The target is a bacterial acyl carrier protein: MNNFQDVWTNIVNLIADVKDVAVDDLSAETMLRTLELDSLDYVEMMVTIKRNYGITLEAELFINNPDITLGELCQHICE

The starting binder is an antibody Fv: VH: QITLKESGPTLVKPTQTLTLTCTFSGFSLSTKFLNESWIRQPPGKALEWLALIYSSGKTNNNPSLKSRLTVTKDTSKNQVVLTMTNMDPVDTATYYCARSKNLTYFDYWGQGTLVTVSS VL: DIQMTQSPSSLSTSVGDRVTITCRASQGDFKLVAWYQQKPGKAPKLLIYEIKTLYSGVASRFSGSGSGTDFTFTISSLQPEDVATYFCQQFNNFRATFGQGTKLEIK

A model of the two together, with the target as the first chain:
Amino acid sequence: MNNFQDVWTNIVNLIADVKDVAVDDLSAETMLRTLELDSLDYVEMMVTIKRNYGITLEAELFINNPDITLGELCQHICE
Amino acid sequence: QITLKESGPTLVKPTQTLTLTCTFSGFSLSTKFLNESWIRQPPGKALEWLALIYSSGKTNNNPSLKSRLTVTKDTSKNQVVLTMTNMDPVDTATYYCARSKNLTYFDYWGQGTLVTVSS
Amino acid sequence: DIQMTQSPSSLSTSVGDRVTITCRASQGDFKLVAWYQQKPGKAPKLLIYEIKTLYSGVASRFSGSGSGTDFTFTISSLQPEDVATYFCQQFNNFRATFGQGTKLEIK
């Protein structure tokens, strides 16, 4: 199973890189939708998560949880 | 509004099995990304996390106690149950249930129940 | 396993004084550290999460800081109602790890 602190760090750094935002501006309560990720950003995120953790993020996760936060995403990867 | 309450025996004998129930109100245990934990505190000592149960019913147990612990969830009763086998006097502690968000912090705690293990 | 070690283990000081409590992780680089207040016979209460963010309804005299393995909890001006035990917490490898606590008293 994946370590939450490691997943958190990697996800936050990925988001900061693709959206050019400061890591310190991201919290576990930050909603993914407020980051305004485009389709290329989502693909990069999903590919990176699959490569690093073996988790395939399904579209249903986001459809069923439109206000999903960074902390909730990281928990999903760790479950 | 949100409340957690532990219930079960306050006195058990060594080798017996402890069963504690946590009853939740003010939110549903099927709420995604909210998790429930059992945490204990021996008198005058640090808190020790025992187990976590996800909204899905999957569990993670403290590896030092893993074969002794079973945690189950009944979403229809809004209850989480801890079963701990082969109790010993060193297991004397106040037992808490708590809710966590995103595997980060515990925002709501029950009042705790002291369980004494003695012959 | 990651251990969280607090110092001091107890502290006695006066109303109005600044209080500083430290928490050190045995290893790692933590961003998601929380601080709790626990009064005798009561459940812990969350004060601070994510190192420095105050939980809803928590007084502004409480603050947190730190990075890497070293974290600090501060009460800027001690009040009588702040007498309690304080401890830090983190999640790692699906287990929560708590500091052993710092008992705070008023002279």

Residues are numbered sequentially along each chain. The site spans the target's N-terminal segment, including Met1, Phe4 and Trp8, a loop carrying Ser27, Ala28 and Glu29, and a patch running from Asn65 to Glu79. All structures and outcomes here are computed rather than measured, with binding predicted from how a model scores the interface. Each candidate is made from the template, the best design so far, and compared with it.

What happens when light-chain Lys31Tyr and Leu32Ile are made together?

Prediction: The candidate scores far below the template. Both original CDR-L1 residues lie against target Trp8, and the leucine also meets target Phe4. The edited binder cannot be placed reliably, and the effects of the two edits cannot be separated.

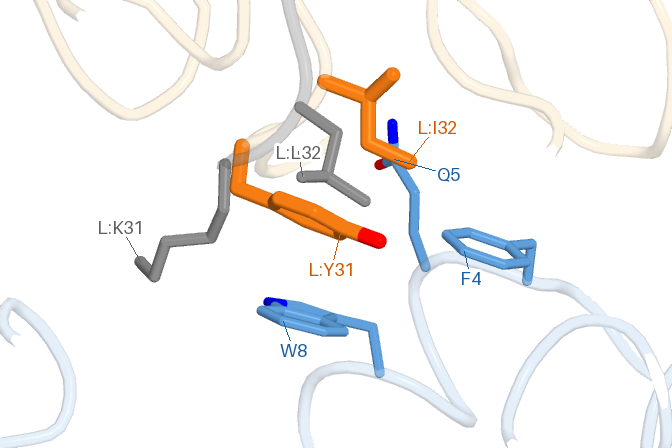
Light-chain Lys31Tyr and Leu32Ile near target Phe4, Gln5 and Trp8, with old side chains gray, new ones orange and target residues blue. Each close-up shows one of several predicted models, with close polar atoms joined by dashes; the description keeps to bonds found in a majority of the models.

How does heavy-chain Phe33His fare?

Prediction: It is predicted to be severely damaging. This CDR-H1 phenylalanine rests on target Asn65, Ile68 and Glu72. The candidate's pose is uncertain, but a smaller, more polar ring may cover that surface poorly.

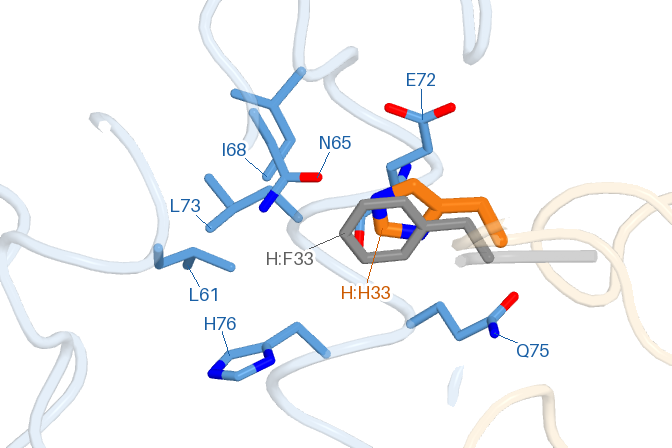
Heavy-chain Phe33His, overlaid on the template's pose, near target Asn65, Ile68 and Glu72.

What does heavy-chain Asn102Gly do?

Prediction: It scores below the template. From CDR-H3, the asparagine touches target Gly71 and Glu72 and hydrogen-bonds to the latter's backbone, while its own backbone bonds to target Gln75. Glycine removes the side chain and may loosen the loop, though there is no dependable pose to confirm this.

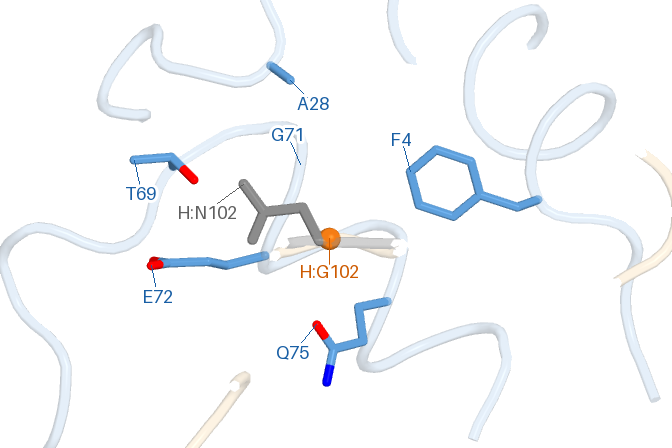
Heavy-chain Asn102Gly beside target Gly71, Glu72 and Gln75.

Where does light-chain Glu50Phe rank?

Prediction: It scores far below the template. The CDR-L2 glutamate sits against target Ser27 and Ala28 and hydrogen-bonds to the Ala28 backbone. A phenyl ring cannot make that bond, which is a plausible cause, although the new contacts are unresolved.

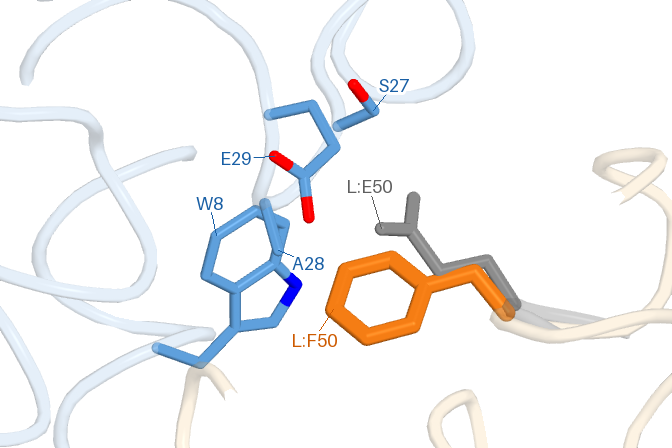
Light-chain Glu50Phe beside target Ser27, Ala28 and Glu29.

What follows from pairing heavy-chain Phe33Ile with light-chain Leu32Ile?

Prediction: The pair is predicted to be highly damaging. It puts β-branched side chains at two separate patches, one around target Ile68 and one at target Phe4 and Trp8. The modelled complex is too uncertain to show where the fit suffers.

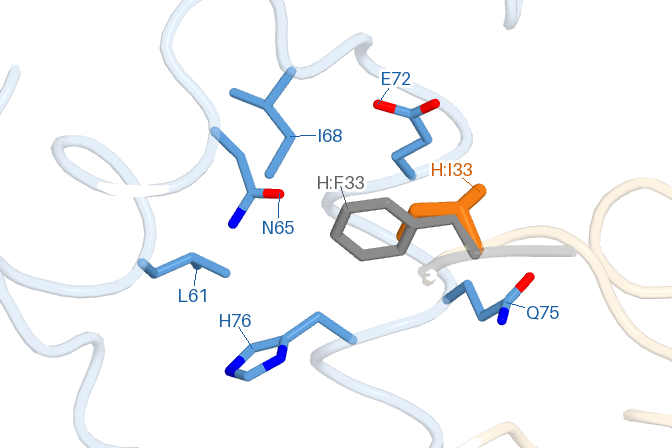
Heavy-chain Phe33Ile, overlaid on the template's pose, near target Asn65, Ile68 and Glu72.

What is the effect of heavy-chain Lys32Ser?

Prediction: The score falls far below the template's. This CDR-H1 lysine only grazes target Asn65, and the candidate has no trustworthy pose, so the contacts do not explain the loss.

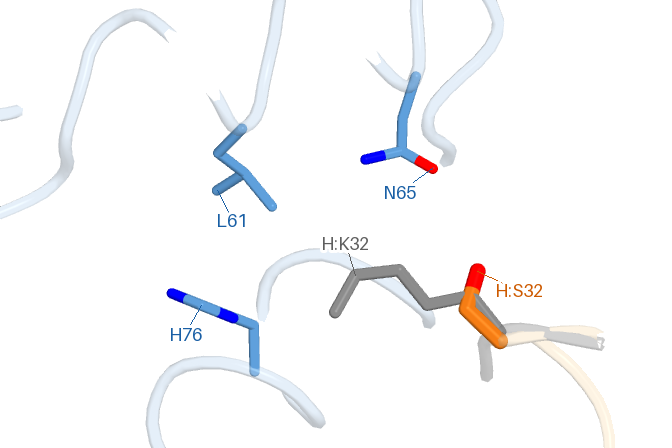
Heavy-chain Lys32Ser, overlaid on the template's pose, near target Leu61, Asn65 and His76.

How does light-chain Leu32Phe compare?

Prediction: It scores above the template and replaces it. Phenylalanine keeps the contacts with target Phe4 and Trp8 and also reaches target Ala28, suggesting that a ring fills this aromatic patch more fully. Nearby, heavy-chain Asn102 comes against target Ala28, while light-chain Phe30 leaves target Gln5.

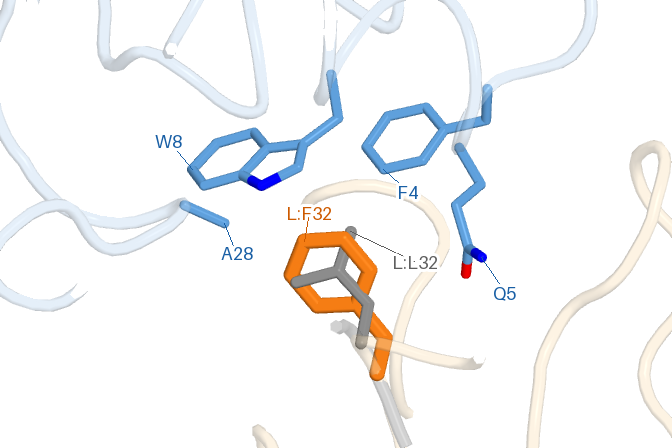
Light-chain Leu32Phe with target Phe4, Trp8 and Ala28.

What comes of heavy-chain Lys32Gly with light-chain Glu50Asp?

Prediction: Together they are predicted to be very damaging. Glycine gives up faint contacts with target Leu61 and Asn65. The shorter aspartate still bonds to the target Ala28 backbone but loses its hold on Ser27, and light-chain Tyr49 loses its hydrogen bond to target Glu29. Either edit could be responsible.

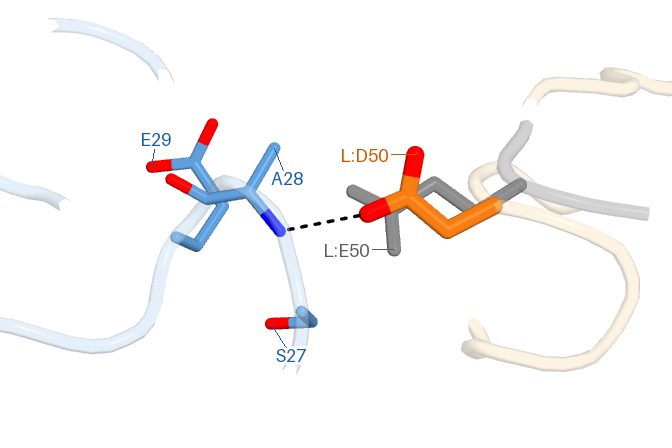
Light-chain Glu50Asp beside target Ser27, Ala28 and Glu29.

What happens with light-chain Phe32Met?

Prediction: The candidate scores below the template. Methionine reaches target Trp8 and Ala28 but not Phe4. A flexible chain seems a poorer match for this patch than a broad, flat ring.

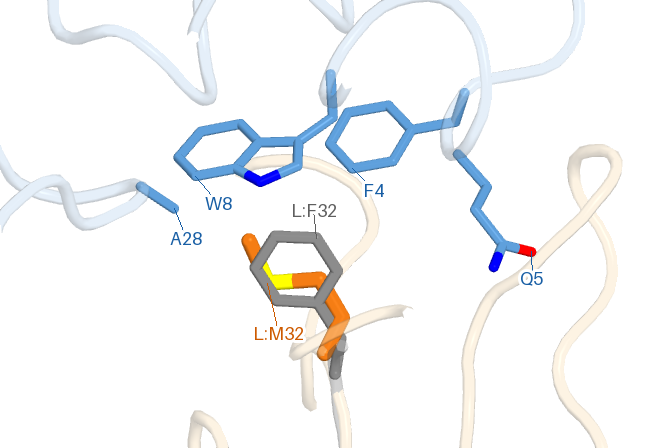
Light-chain Phe32Met with target Phe4, Trp8 and Ala28.

What does heavy-chain Tyr54Phe do?

Prediction: The edit is predicted to be advantageous and joins the template. Without its hydroxyl, this CDR-H2 ring retains target Gln75 and Glu79 and adds Met1, whose nonpolar side chain may prefer phenylalanine. Elsewhere, heavy-chain Lys58 meets target Glu79, and light-chain Asn93 bonds to the backbone of target Phe4.

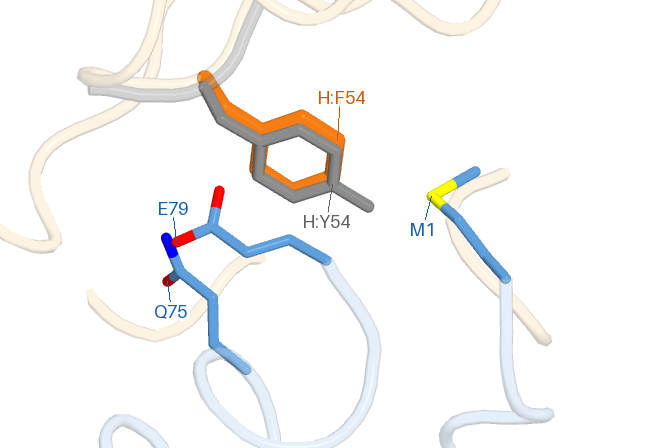
Heavy-chain Tyr54Phe among target Met1, Gln75 and Glu79.

How does heavy-chain Tyr105Arg fare?

Prediction: It scores below the template. In CDR-H3, a hydrogen bond to target Glu29 becomes a salt bridge, while light-chain Asn93 loses its bond to the target Phe4 backbone. Pairing charges means shedding bound water, so the bridge may bring little net benefit.

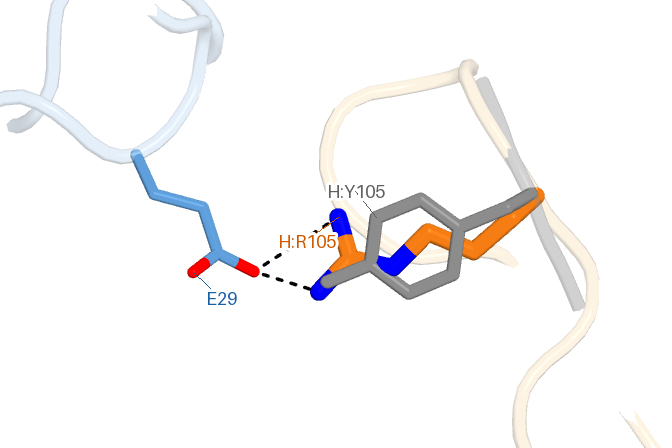
Heavy-chain Tyr105Arg beside target Glu29.

What is the effect of heavy-chain Asn35Thr?

Prediction: It is predicted to be damaging. The CDR-H1 asparagine hydrogen-bonds to target Gln75, which threonine only brushes, probably because its polar group has less reach. Contacts from heavy-chain Lys58 to target Glu79 and from light-chain Phe94 to target Phe4 also disappear.

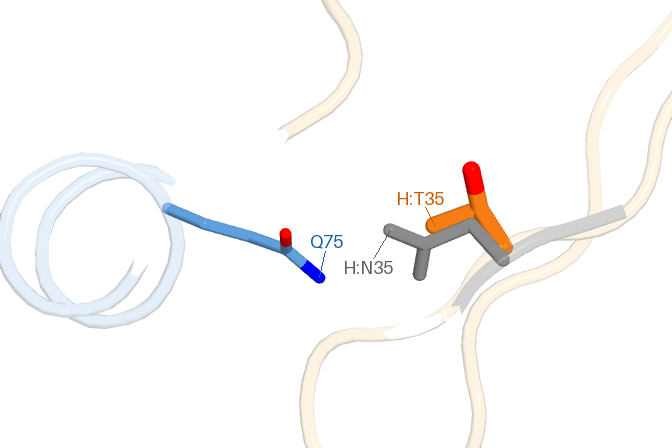
Heavy-chain Asn35Thr beside target Gln75.

Where does a candidate with light-chain Phe30Asn and Phe94Asn rank?

Prediction: It scores above the template, and both edits are carried forward. Light-chain position 30 has no lasting target contact before or after. At position 94, in CDR-L3, phenylalanine lies against target Met1, Phe4 and Cys78, whereas asparagine touches Met1 and Asn3 and hydrogen-bonds to the backbones of Asn2 and Phe4. The backbones of heavy-chain Phe33 and Asn102 also gain bonds to target Gln75. An amide matched to exposed backbone is a likely explanation, but neither edit is tested alone.

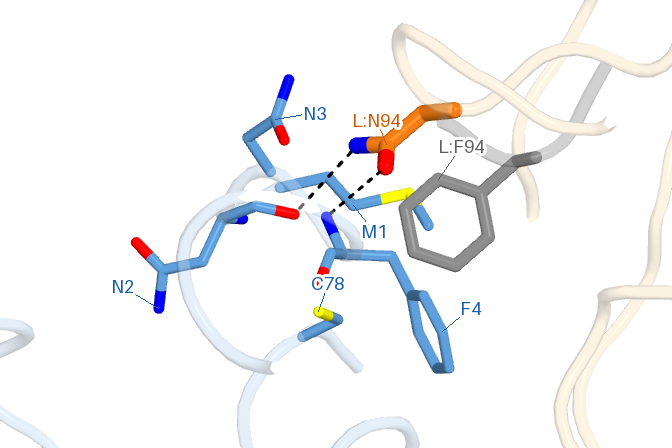
Light-chain Phe94Asn with target Met1, Asn2, Asn3 and Phe4.

How does heavy-chain Lys101Arg compare?

Prediction: It scores about level with the template, which stays unchanged. Either CDR-H3 side chain forms a salt bridge with target Glu29, so the two cations appear interchangeable, even though heavy-chain Asn102 loses its backbone bond to target Gln75.

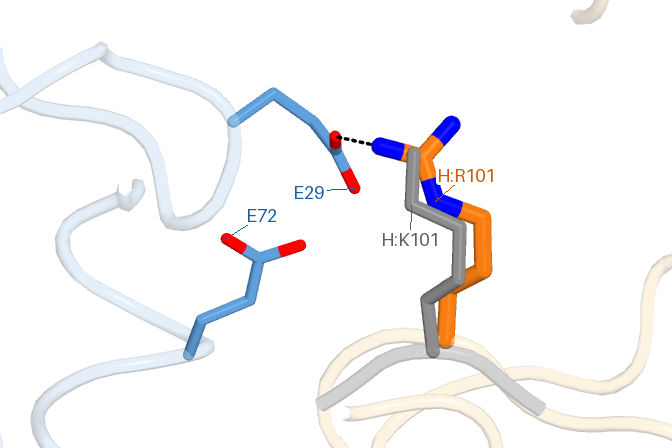
Heavy-chain Lys101Arg near target Glu29 and Glu72.

What follows from combining heavy-chain Phe54Glu and light-chain Asn94Gln?

Prediction: The combination scores far below the template. Glutamate replaces the ring's contacts with a negative charge close to target Glu79, where repulsion is expected. Glutamine, one methylene longer than asparagine, loses steady contact with the target's N-terminal segment. Both changes may contribute.

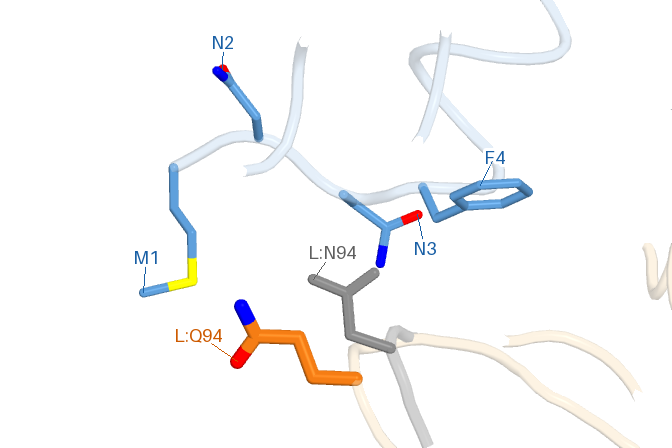
Light-chain Asn94Gln with target Met1, Asn2, Asn3 and Phe4.

What happens when heavy-chain Lys58Gln accompanies heavy-chain Tyr105Gln?

Prediction: The pair is predicted to be tolerated, with about the same score, and is not adopted. Gln58, in CDR-H2, settles against target Glu79, which lysine hardly reaches. Heavy-chain positions 101, 102 and 105 lose their bonds to target Glu29, while light-chain Tyr49 gains one. The gains and losses may cancel.

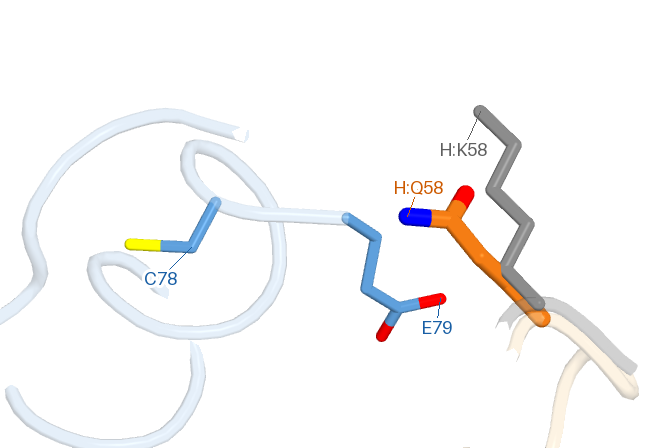
Heavy-chain Lys58Gln near target Cys78 and Glu79.

What does heavy-chain Phe33Ile do on its own?

Prediction: It scores below the template. Isoleucine still meets target Asn65, Ile68 and Glu72, but the bond from this position's backbone to target Gln75 is gone. The phenyl ring may help position the loop as well as cover the surface.

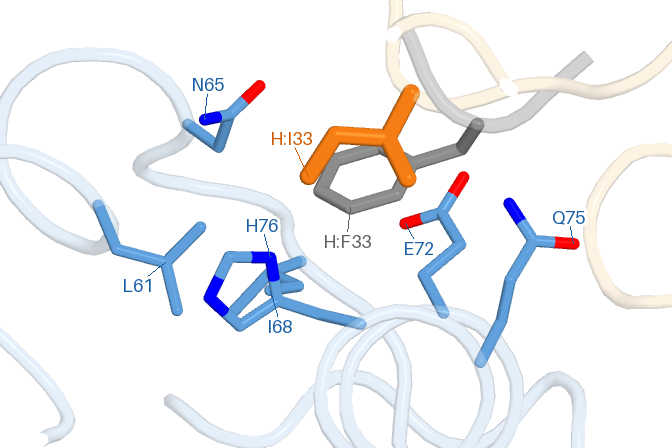
Heavy-chain Phe33Ile near target Asn65, Ile68, Glu72 and Gln75.

How do heavy-chain Leu103Asp and Tyr105Arg fare together?

Prediction: They score roughly even with the template, which is retained. Aspartate keeps the leucine's contact with target Phe4 but not Gln75, and arginine again pairs with target Glu29. Since Tyr105Arg alone scores lower on an earlier template, the aspartate may compensate, but the differing backgrounds leave that open.

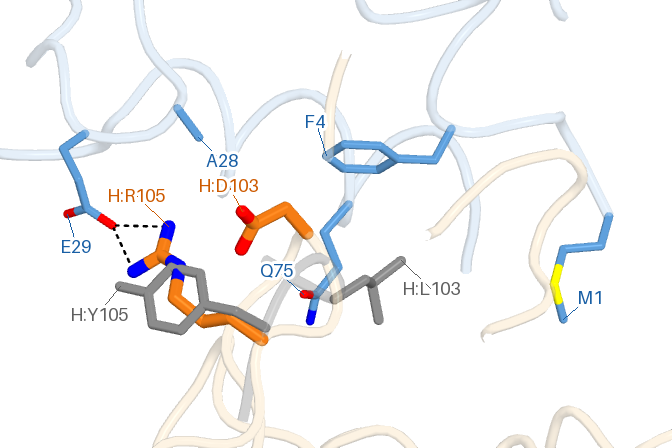
Heavy-chain Leu103Asp and Tyr105Arg with target Phe4, Glu29 and Gln75.

The best design overall carries heavy-chain Tyr54Phe and light-chain Phe30Asn, Leu32Phe and Phe94Asn. It scores far above the start, and its interface is modelled with confidence.

Its sequence is: VH: QITLKESGPTLVKPTQTLTLTCTFSGFSLSTKFLNESWIRQPPGKALEWLALIFSSGKTNNNPSLKSRLTVTKDTSKNQVVLTMTNMDPVDTATYYCARSKNLTYFDYWGQGTLVTVSS VL: DIQMTQSPSSLSTSVGDRVTITCRASQGDNKFVAWYQQKPGKAPKLLIYEIKTLYSGVASRFSGSGSGTDFTFTISSLQPEDVATYFCQQFNNNRATFGQGTKLEIK

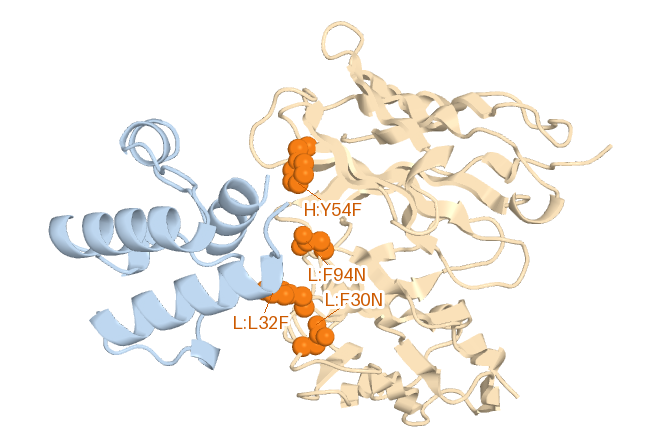
The whole final complex, with the target pale blue, the binder pale orange and side chains that differ from the start shown as orange spheres.

Against this target, the predictions favor phenylalanine at three binder positions: light-chain 32 against target Phe4 and Trp8, heavy-chain 33 across target Asn65, Ile68 and Glu72, and heavy-chain 54 among target Met1, Gln75 and Glu79. Around these rings they favor polar side chains of suitable reach: heavy-chain Asn35 for target Gln75, heavy-chain Asn102 near target Glu29 and Gly71, light-chain Glu50 for target Ser27 and Ala28, and probably light-chain Asn94 for the target's N-terminal backbone. Lysine or arginine serves at heavy-chain 101, opposite target Glu29, and heavy-chain Lys32 appears worth keeping despite its modest contacts.

The predictions disfavor histidine or isoleucine at heavy-chain 33, aliphatic side chains in place of the ring at light-chain 32, and a phenyl ring at light-chain 50. They also count against shortening heavy-chain Asn35 or Asn102 and, on the evidence of a paired edit, against placing an acid beside target Glu79. An extra salt bridge to target Glu29 brings no predicted gain.